The target is a DUF6908 domain-containing protein from Halobacteria, and the sequence here may cover just one domain of it.

Target sequence: MEAIKEILASLGIESIEEMTVNESYTIEVYGYEDLTIEKIGPSRVSVAHHYVQRGDLMSDPEIVFHIDNGEWRPVRYTQHPGIHQHNPAGVDVEDFVTQWCENIREQGFVDAAKEMSEGC

The site lies mostly on beta strands. It mixes charged side chains, including the target's Glu38, Arg44, Glu62, Asp68 and Arg76, with nonpolar surface at Ile40 and Gly41 and at the loop residues Pro42, Pro88 and Ala89. The binder is a 68-residue minibinder that meets this site with two helices.

Starting binder: SFIRRMIRRMIKTLQSIINTLDEIAQAIKEEIEKSGEPNEEAEDLYYQIIEIIDELIDIVRYLRRLLQ

Backbone model:
Amino acid sequence: MEAIKEILASLGIESIEEMTVNESYTIEVYGYEDLTIEKIGPSRVSVAHHYVQRGDLMSDPEIVFHIDNGEWRPVRYTQHPGIHQHNPAGVDVEDFVTQWCENIREQGFVDAAKEMSEGC
Amino acid sequence: SFIRRMIRRMIKTLQSIINTLDEIAQAIKEEIEKSGEPNEEAEDLYYQIIEIIDELIDIVRYLRRLLQ
């Protein structure tokens, strides 16, 4: 989750406790689906790529993390259509999360977040 | 409108419940950690509360989409 923490830090957010519930940030990189980071509840952060299908916002994917003492545990994995996993003790997607985090950095989302903070 | 105002009240009420359940869940988790011994009953309760919180969060997210 280092790329997500870097994005949040670029936006001035050093910890999830600084976010209010339903506070969200959408990072746009040309050529890729938008990346949205949203605090959806106490100690809960959603990280998602979205696409639109027939006017509906779809997840490809969404991972919900439970943050405990700075540790991000993936507890829900959703990829529309039809994939949904939920386990409060953790879902077994660590290899995917590692690769997704590398992709997010390589695709330029960290750099895009830095540019957003500089433009304002 | 009256309907949108009622939806906003539902969201506010659900968020309050979520916050209270989160406090209870954290208290249970802290007690389990302080004891240092396995406590299957407390762990089961903790995770049941976490599941309820997550379901309530999903309901809140749905209601917020209705306001958009």

All structures and binding effects described here are computed, not measured. Each variant is compared with the baseline, the best design up to that point, and every edit is made on the binder.

## K12S

K12S, in the first helix, is predicted to be tolerated, and the baseline stays as it is. Neither lysine nor the smaller, uncharged serine makes lasting contact with the target, which probably explains the lack of effect.

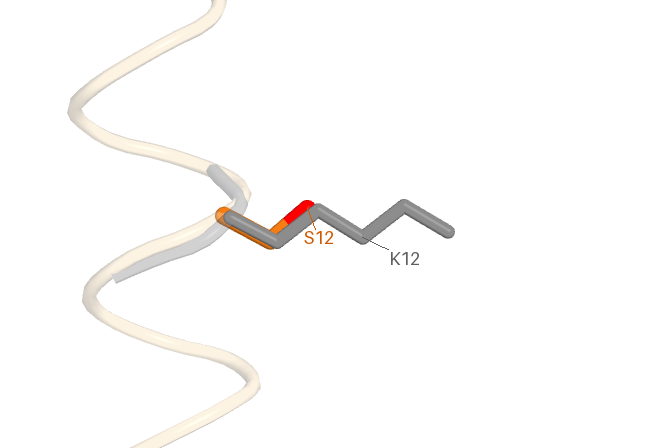
K12S, with no target residue near enough to draw; close-ups show old side chains in gray, new ones in orange and target residues in blue. Only one of the repeated predictions is pictured each time, with dashes for its possible hydrogen bonds; a bond that most other predictions lack is treated as absent in the text.

## K29V

With K29V, predicted affinity decreases, so the edit is dropped. Lys29, in the binder's first helix, forms a salt bridge with the target's Asp68. Valine is short and uncharged and finds no steady partner, making the lost charge pair the likely cause.

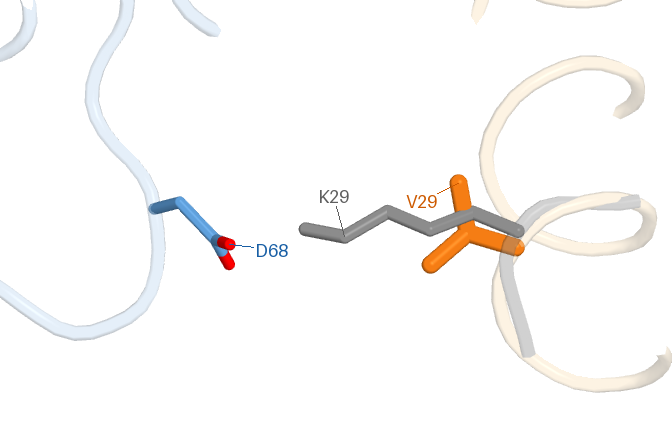
K29V beside the target's Asp68.

## N39D

N39D leaves predicted affinity about the same and is not kept. The position sits in a binder loop, where neither asparagine nor aspartate consistently touches the target. The added negative charge seems to matter little here.

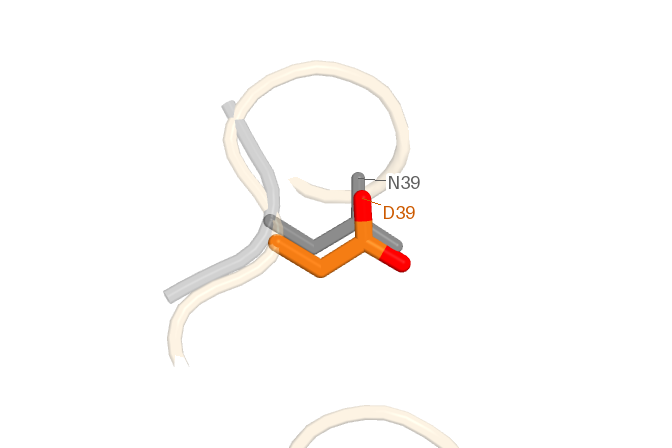
N39D, with no target residue close enough to show.

## K29L+D58Y

K29L+D58Y is predicted to be severely damaging and is discarded. In the baseline, the binder's Lys29 pairs with the target's Asp68, and its Asp58, in the second helix, pairs with the target's Arg76. Neither leucine nor tyrosine can form a salt bridge. The variant has no reliable binding pose, so its contacts are unknown, and the loss cannot be divided between the edits.

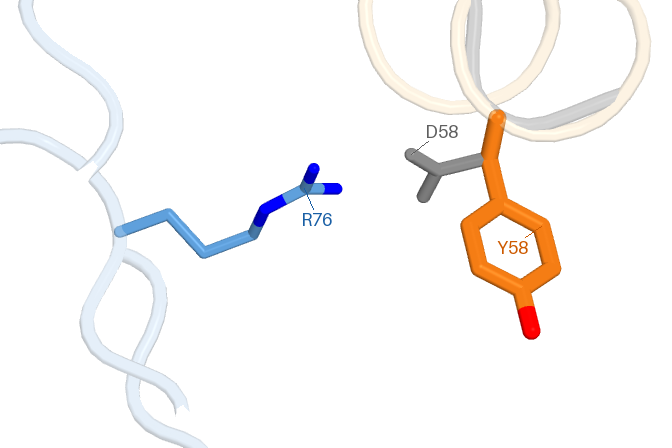
D58Y near the target's Arg76, with the variant laid onto the baseline's pose.

## D22Y

Predicted affinity holds roughly steady with D22Y, and the baseline keeps aspartate. Asp22, in the binder's first helix, rests against the target's Pro42. Tyrosine preserves that contact and also packs against and hydrogen-bonds to the target's Ser43. Why these additions bring no clear gain is not evident from the contacts.

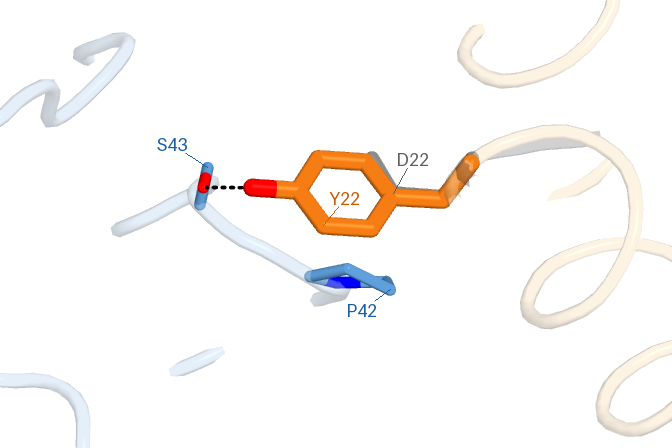
D22Y with the target's Pro42 and Ser43.

## R61N

R61N brings a large decrease in predicted affinity and is set aside. Arg61, in the binder's second helix, lies against the target's Ile40 and forms salt bridges with Glu38 and Glu62, though it also sits near the like-charged Arg76. With asparagine, no dependable pose emerges. This much shorter side chain may be unable both to cover Ile40 and to reach the polar groups around it.

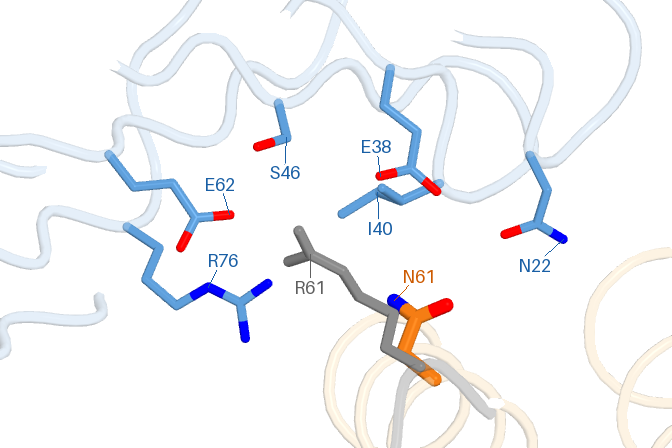
R61N among the target's Asn22, Glu38, Ile40, Ser46, Glu62 and Arg76.

## D54V

D54V is predicted to be highly damaging, and the baseline stands. From the second helix, the binder's Asp54 forms a salt bridge with the target's Arg44 and both touches and hydrogen-bonds to His86. Valine's side chain offers neither charge nor a hydrogen-bond acceptor, a plausible reason why the variant cannot be placed on the target with confidence.

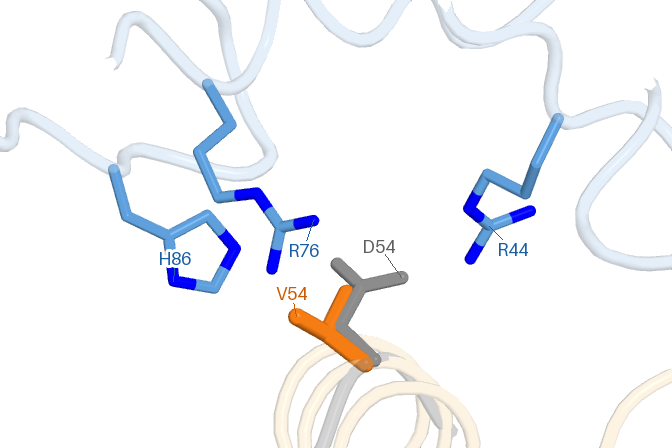
D54V near the target's Arg44, Arg76 and His86, with the variant overlaid on the baseline's pose.

## I57T

Predicted affinity decreases sharply with I57T, which is not carried forward. Ile57, in the binder's second helix, covers the target's Ile40 and Gly41. Glycine has no side chain, so it leaves room for a nonpolar group to settle close to the strand. Threonine is smaller and more polar, probably a poor fit for that patch, and the variant yields no trustworthy pose.

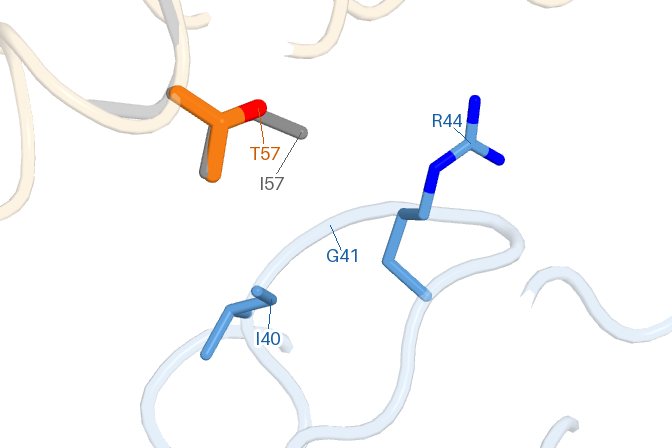
I57T facing the target's Ile40, Gly41 and Arg44.

## Y47M+D58E

Y47M+D58E is predicted to be advantageous and becomes the baseline. Both edits lie in the second helix. The binder's Met47 packs against the target's Pro88 and Ala89, as tyrosine did. Its Glu58 keeps the salt bridge to the target's Arg76 and, being a carbon longer than aspartate, also packs against that residue. Meanwhile, the binder's Arg61 loses its bridge to the target's Glu38.

A flexible methionine and a longer acid could each improve the fit, but this variant cannot say which is responsible.

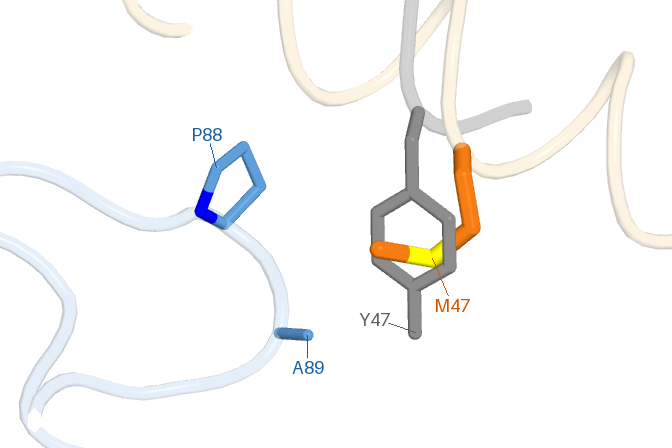
Y47M against the target's Pro88 and Ala89.

## I57V

Under I57V, predicted affinity decreases, so isoleucine stays. In the current baseline, the binder's Ile57 touches the target's Ile40, Gly41 and Arg44. Valine, one carbon smaller, reaches only Ile40. The binder's Ile53 picks up contact with Arg44, but apparently does not make up for the thinner coverage.

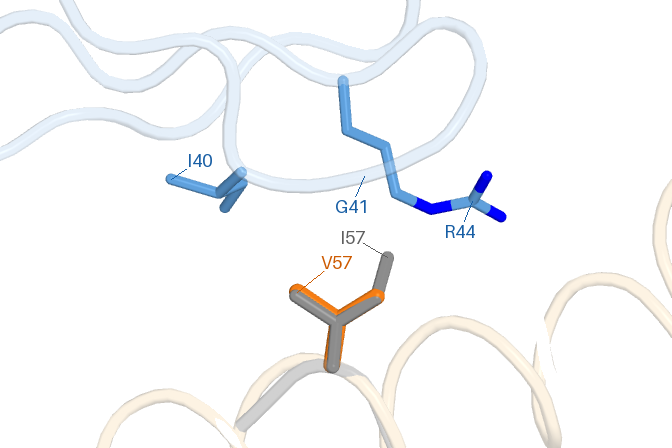
I57V alongside the target's Ile40, Gly41 and Arg44.

## K29H

K29H is predicted to be very damaging and is rejected. The salt bridge to the target's Asp68 disappears, with no steady contact in its place. Histidine is shorter than lysine and mostly neutral at physiological pH, so it makes a poor stand-in. The contacts do not explain why the penalty is so large.

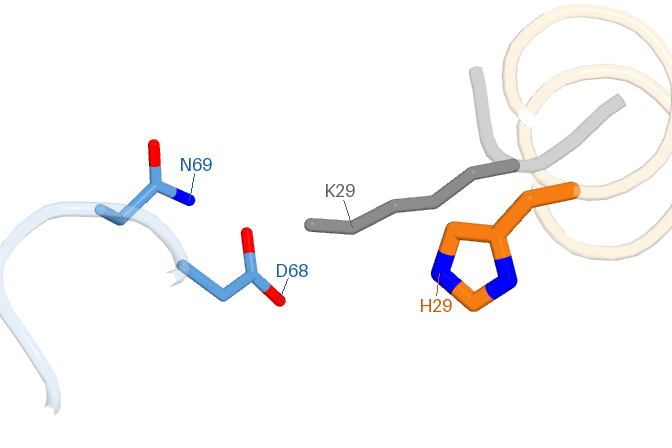
K29H near the target's Asp68 and Asn69.

## R61Q

With R61Q, predicted affinity increases, and this variant is the new baseline. Glutamine keeps arginine's packing against the target's Ile40, trades the Glu62 salt bridge for a hydrogen bond, and also hydrogen-bonds to Arg76. Nearby, the binder's Glu58 gains a hydrogen bond to the target's His84, and the binder's Arg64 forms a salt bridge with the target's Glu38.

An amide can both donate and accept hydrogen bonds, which suits a spot between opposite charges. Asparagine has the same group but fared poorly on the starting design, suggesting that glutamine's extra reach matters.

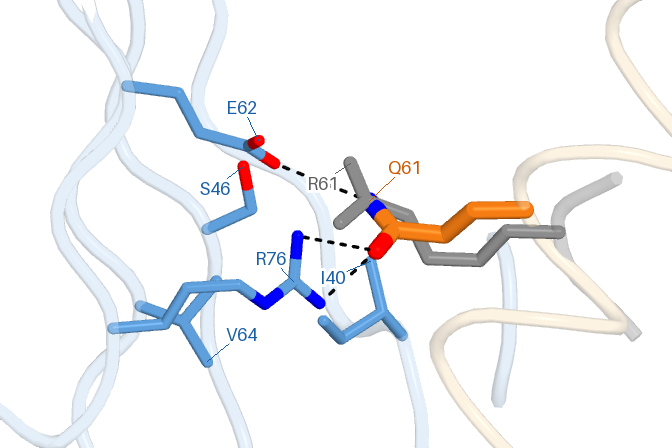
R61Q among the target's Ile40, Ser46, Glu62, Val64 and Arg76.

## K29P

K29P is predicted to be damaging and goes no further. Like valine and histidine, proline gives up the salt bridge to the target's Asp68 and makes no lasting contact of its own. It may also strain the helix, but the missing charge pair is the explanation these replacements share.

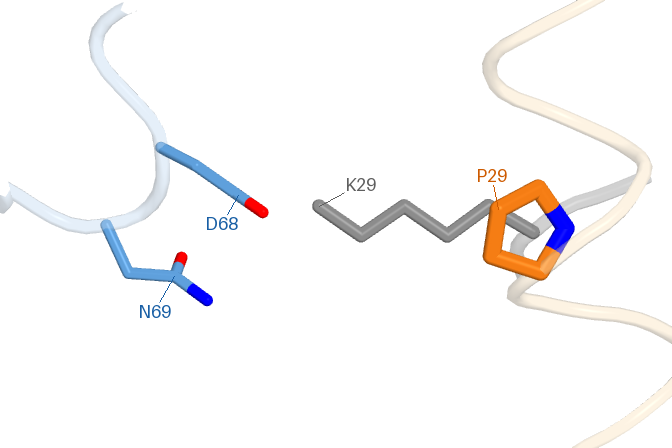
K29P next to the target's Asp68 and Asn69.

## D44K

D44K is predicted to be tolerated, leaving the baseline unchanged. The edit reverses a charge in the binder's second helix, but neither side chain has a steady partner on the target, so there is probably little to gain or lose.

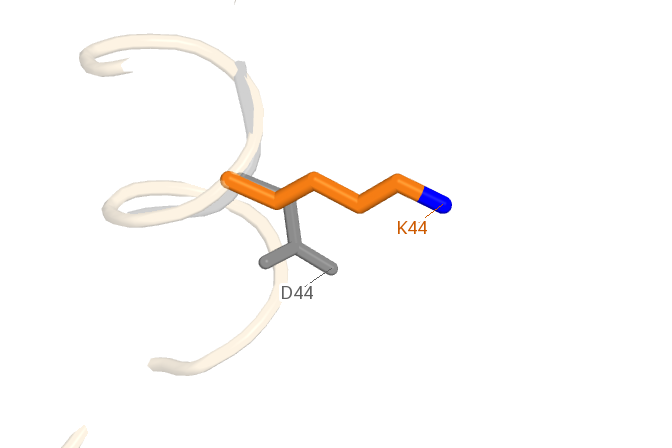
D44K, with no target residue within drawing range.

## I57L

For I57L, predicted affinity decreases, and isoleucine is retained. Leucine touches the same target residues, Ile40, Gly41 and Arg44, so the contacts alone do not explain the result. It matches isoleucine in size but branches farther from the backbone. Together with the threonine and valine variants, this suggests that the patch is sensitive to shape as well as bulk.

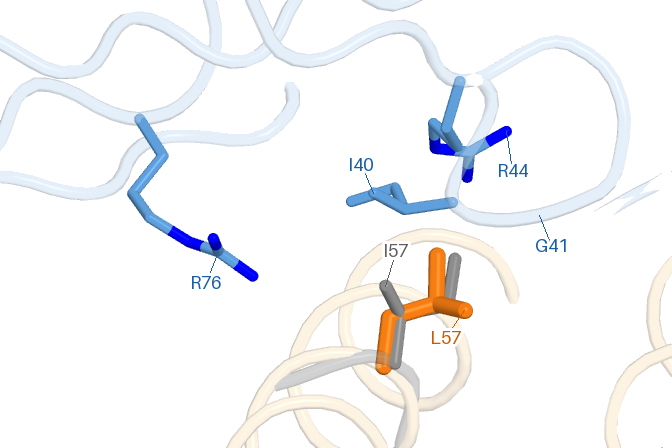
I57L with the target's Ile40, Gly41, Arg44 and Arg76.

## E51A

E51A is predicted to be advantageous and is carried into the baseline. Glu51, in the binder's second helix, packs against the target's Pro88, whereas alanine only grazes Pro88 and His86. Elsewhere, the binder's Ile50 gains a backbone hydrogen bond with the target's Arg44, and its Ile53 now packs against that arginine. Removing a long, charged side chain that had no salt bridge to the target may let the helix sit more snugly.

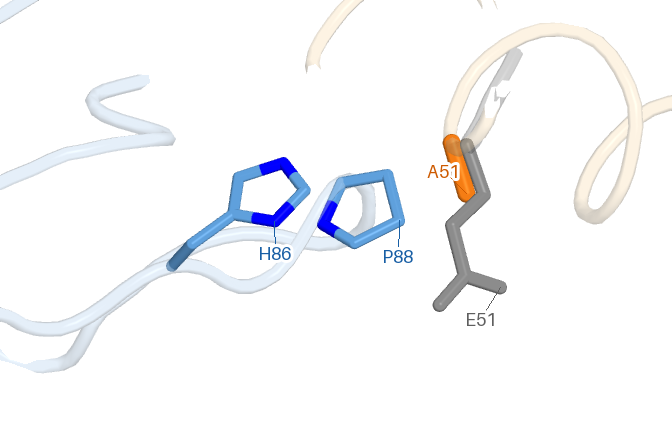
E51A beside the target's His86 and Pro88.

## M47Y

M47Y, which restores the starting residue, causes a steep decrease in predicted affinity, so methionine stays. Tyrosine still lies against the target's Pro88 and Ala89, but the binder's Ile50 and Ile53 lose their newly gained contacts with the target's Arg44. That arginine instead gains a salt bridge with the binder's Asp22.

The bulky, rigid ring may shift how the helix sits. This variant isolates the value of methionine in the present baseline, though it does not settle how much D58E contributed earlier.

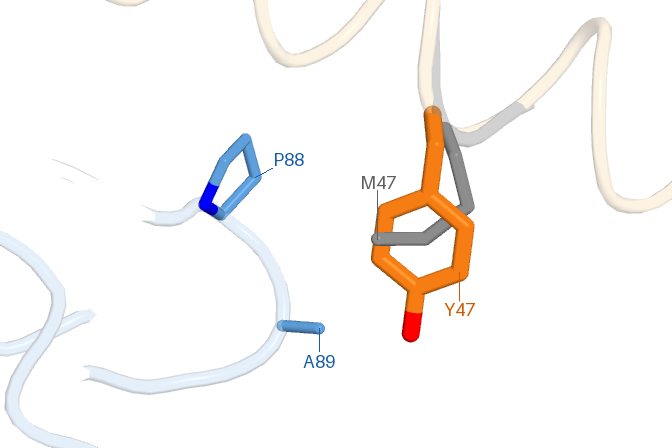
M47Y at the target's Pro88 and Ala89.

## What this target wants

The best design carries Y47M+E51A+D58E+R61Q. Its predicted binding is far better than that of the start, and its interface is modelled with confidence.

Final binder: SFIRRMIRRMIKTLQSIINTLDEIAQAIKEEIEKSGEPNEEAEDLYMQIIAIIDELIEIVQYLRRLLQ

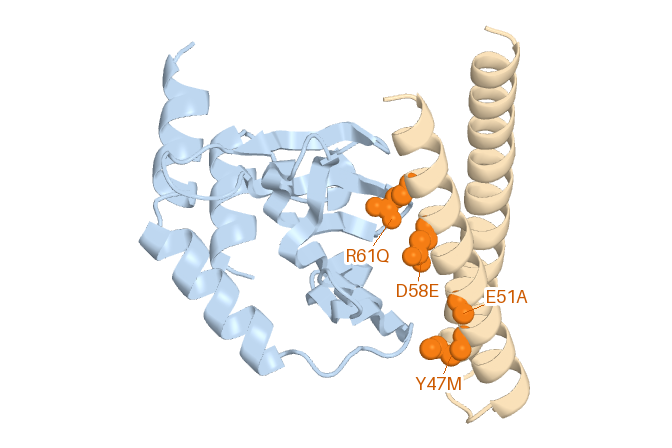
The whole final complex, with the target in pale blue, the binder in pale orange and side chains that differ from the start as orange spheres.

The binder's second helix carries most of the interface. There, the predictions favor flexible, nonpolar Met47 against the target's Pro88 and Ala89, a small Ala51 beside it, and Ile57 over the target's Ile40, Gly41 and Arg44. Among the binder's polar residues, they favor acidic Asp54 facing the target's Arg44 and His86, and neutral Gln61 reaching between the target's Glu62 and Arg76. Glu58 pairs with that same arginine, although its benefit was never tested alone. The binder's Ile50, Ile53 and Arg64 add contacts but were not varied.

On the first helix, the predictions favor positively charged Lys29 opposite the target's Asp68. The binder's Ile18 and Asp22 rest on the target's Pro42, with tyrosine also tolerated at 22. The edits tried away from the interface, at binder positions 12, 39 and 44, make little predicted difference.

The predictions argue against removing the charge at binder position 29 or 54, shrinking or reshaping Ile57, shortening position 61 to asparagine, and returning an aromatic tyrosine to position 47.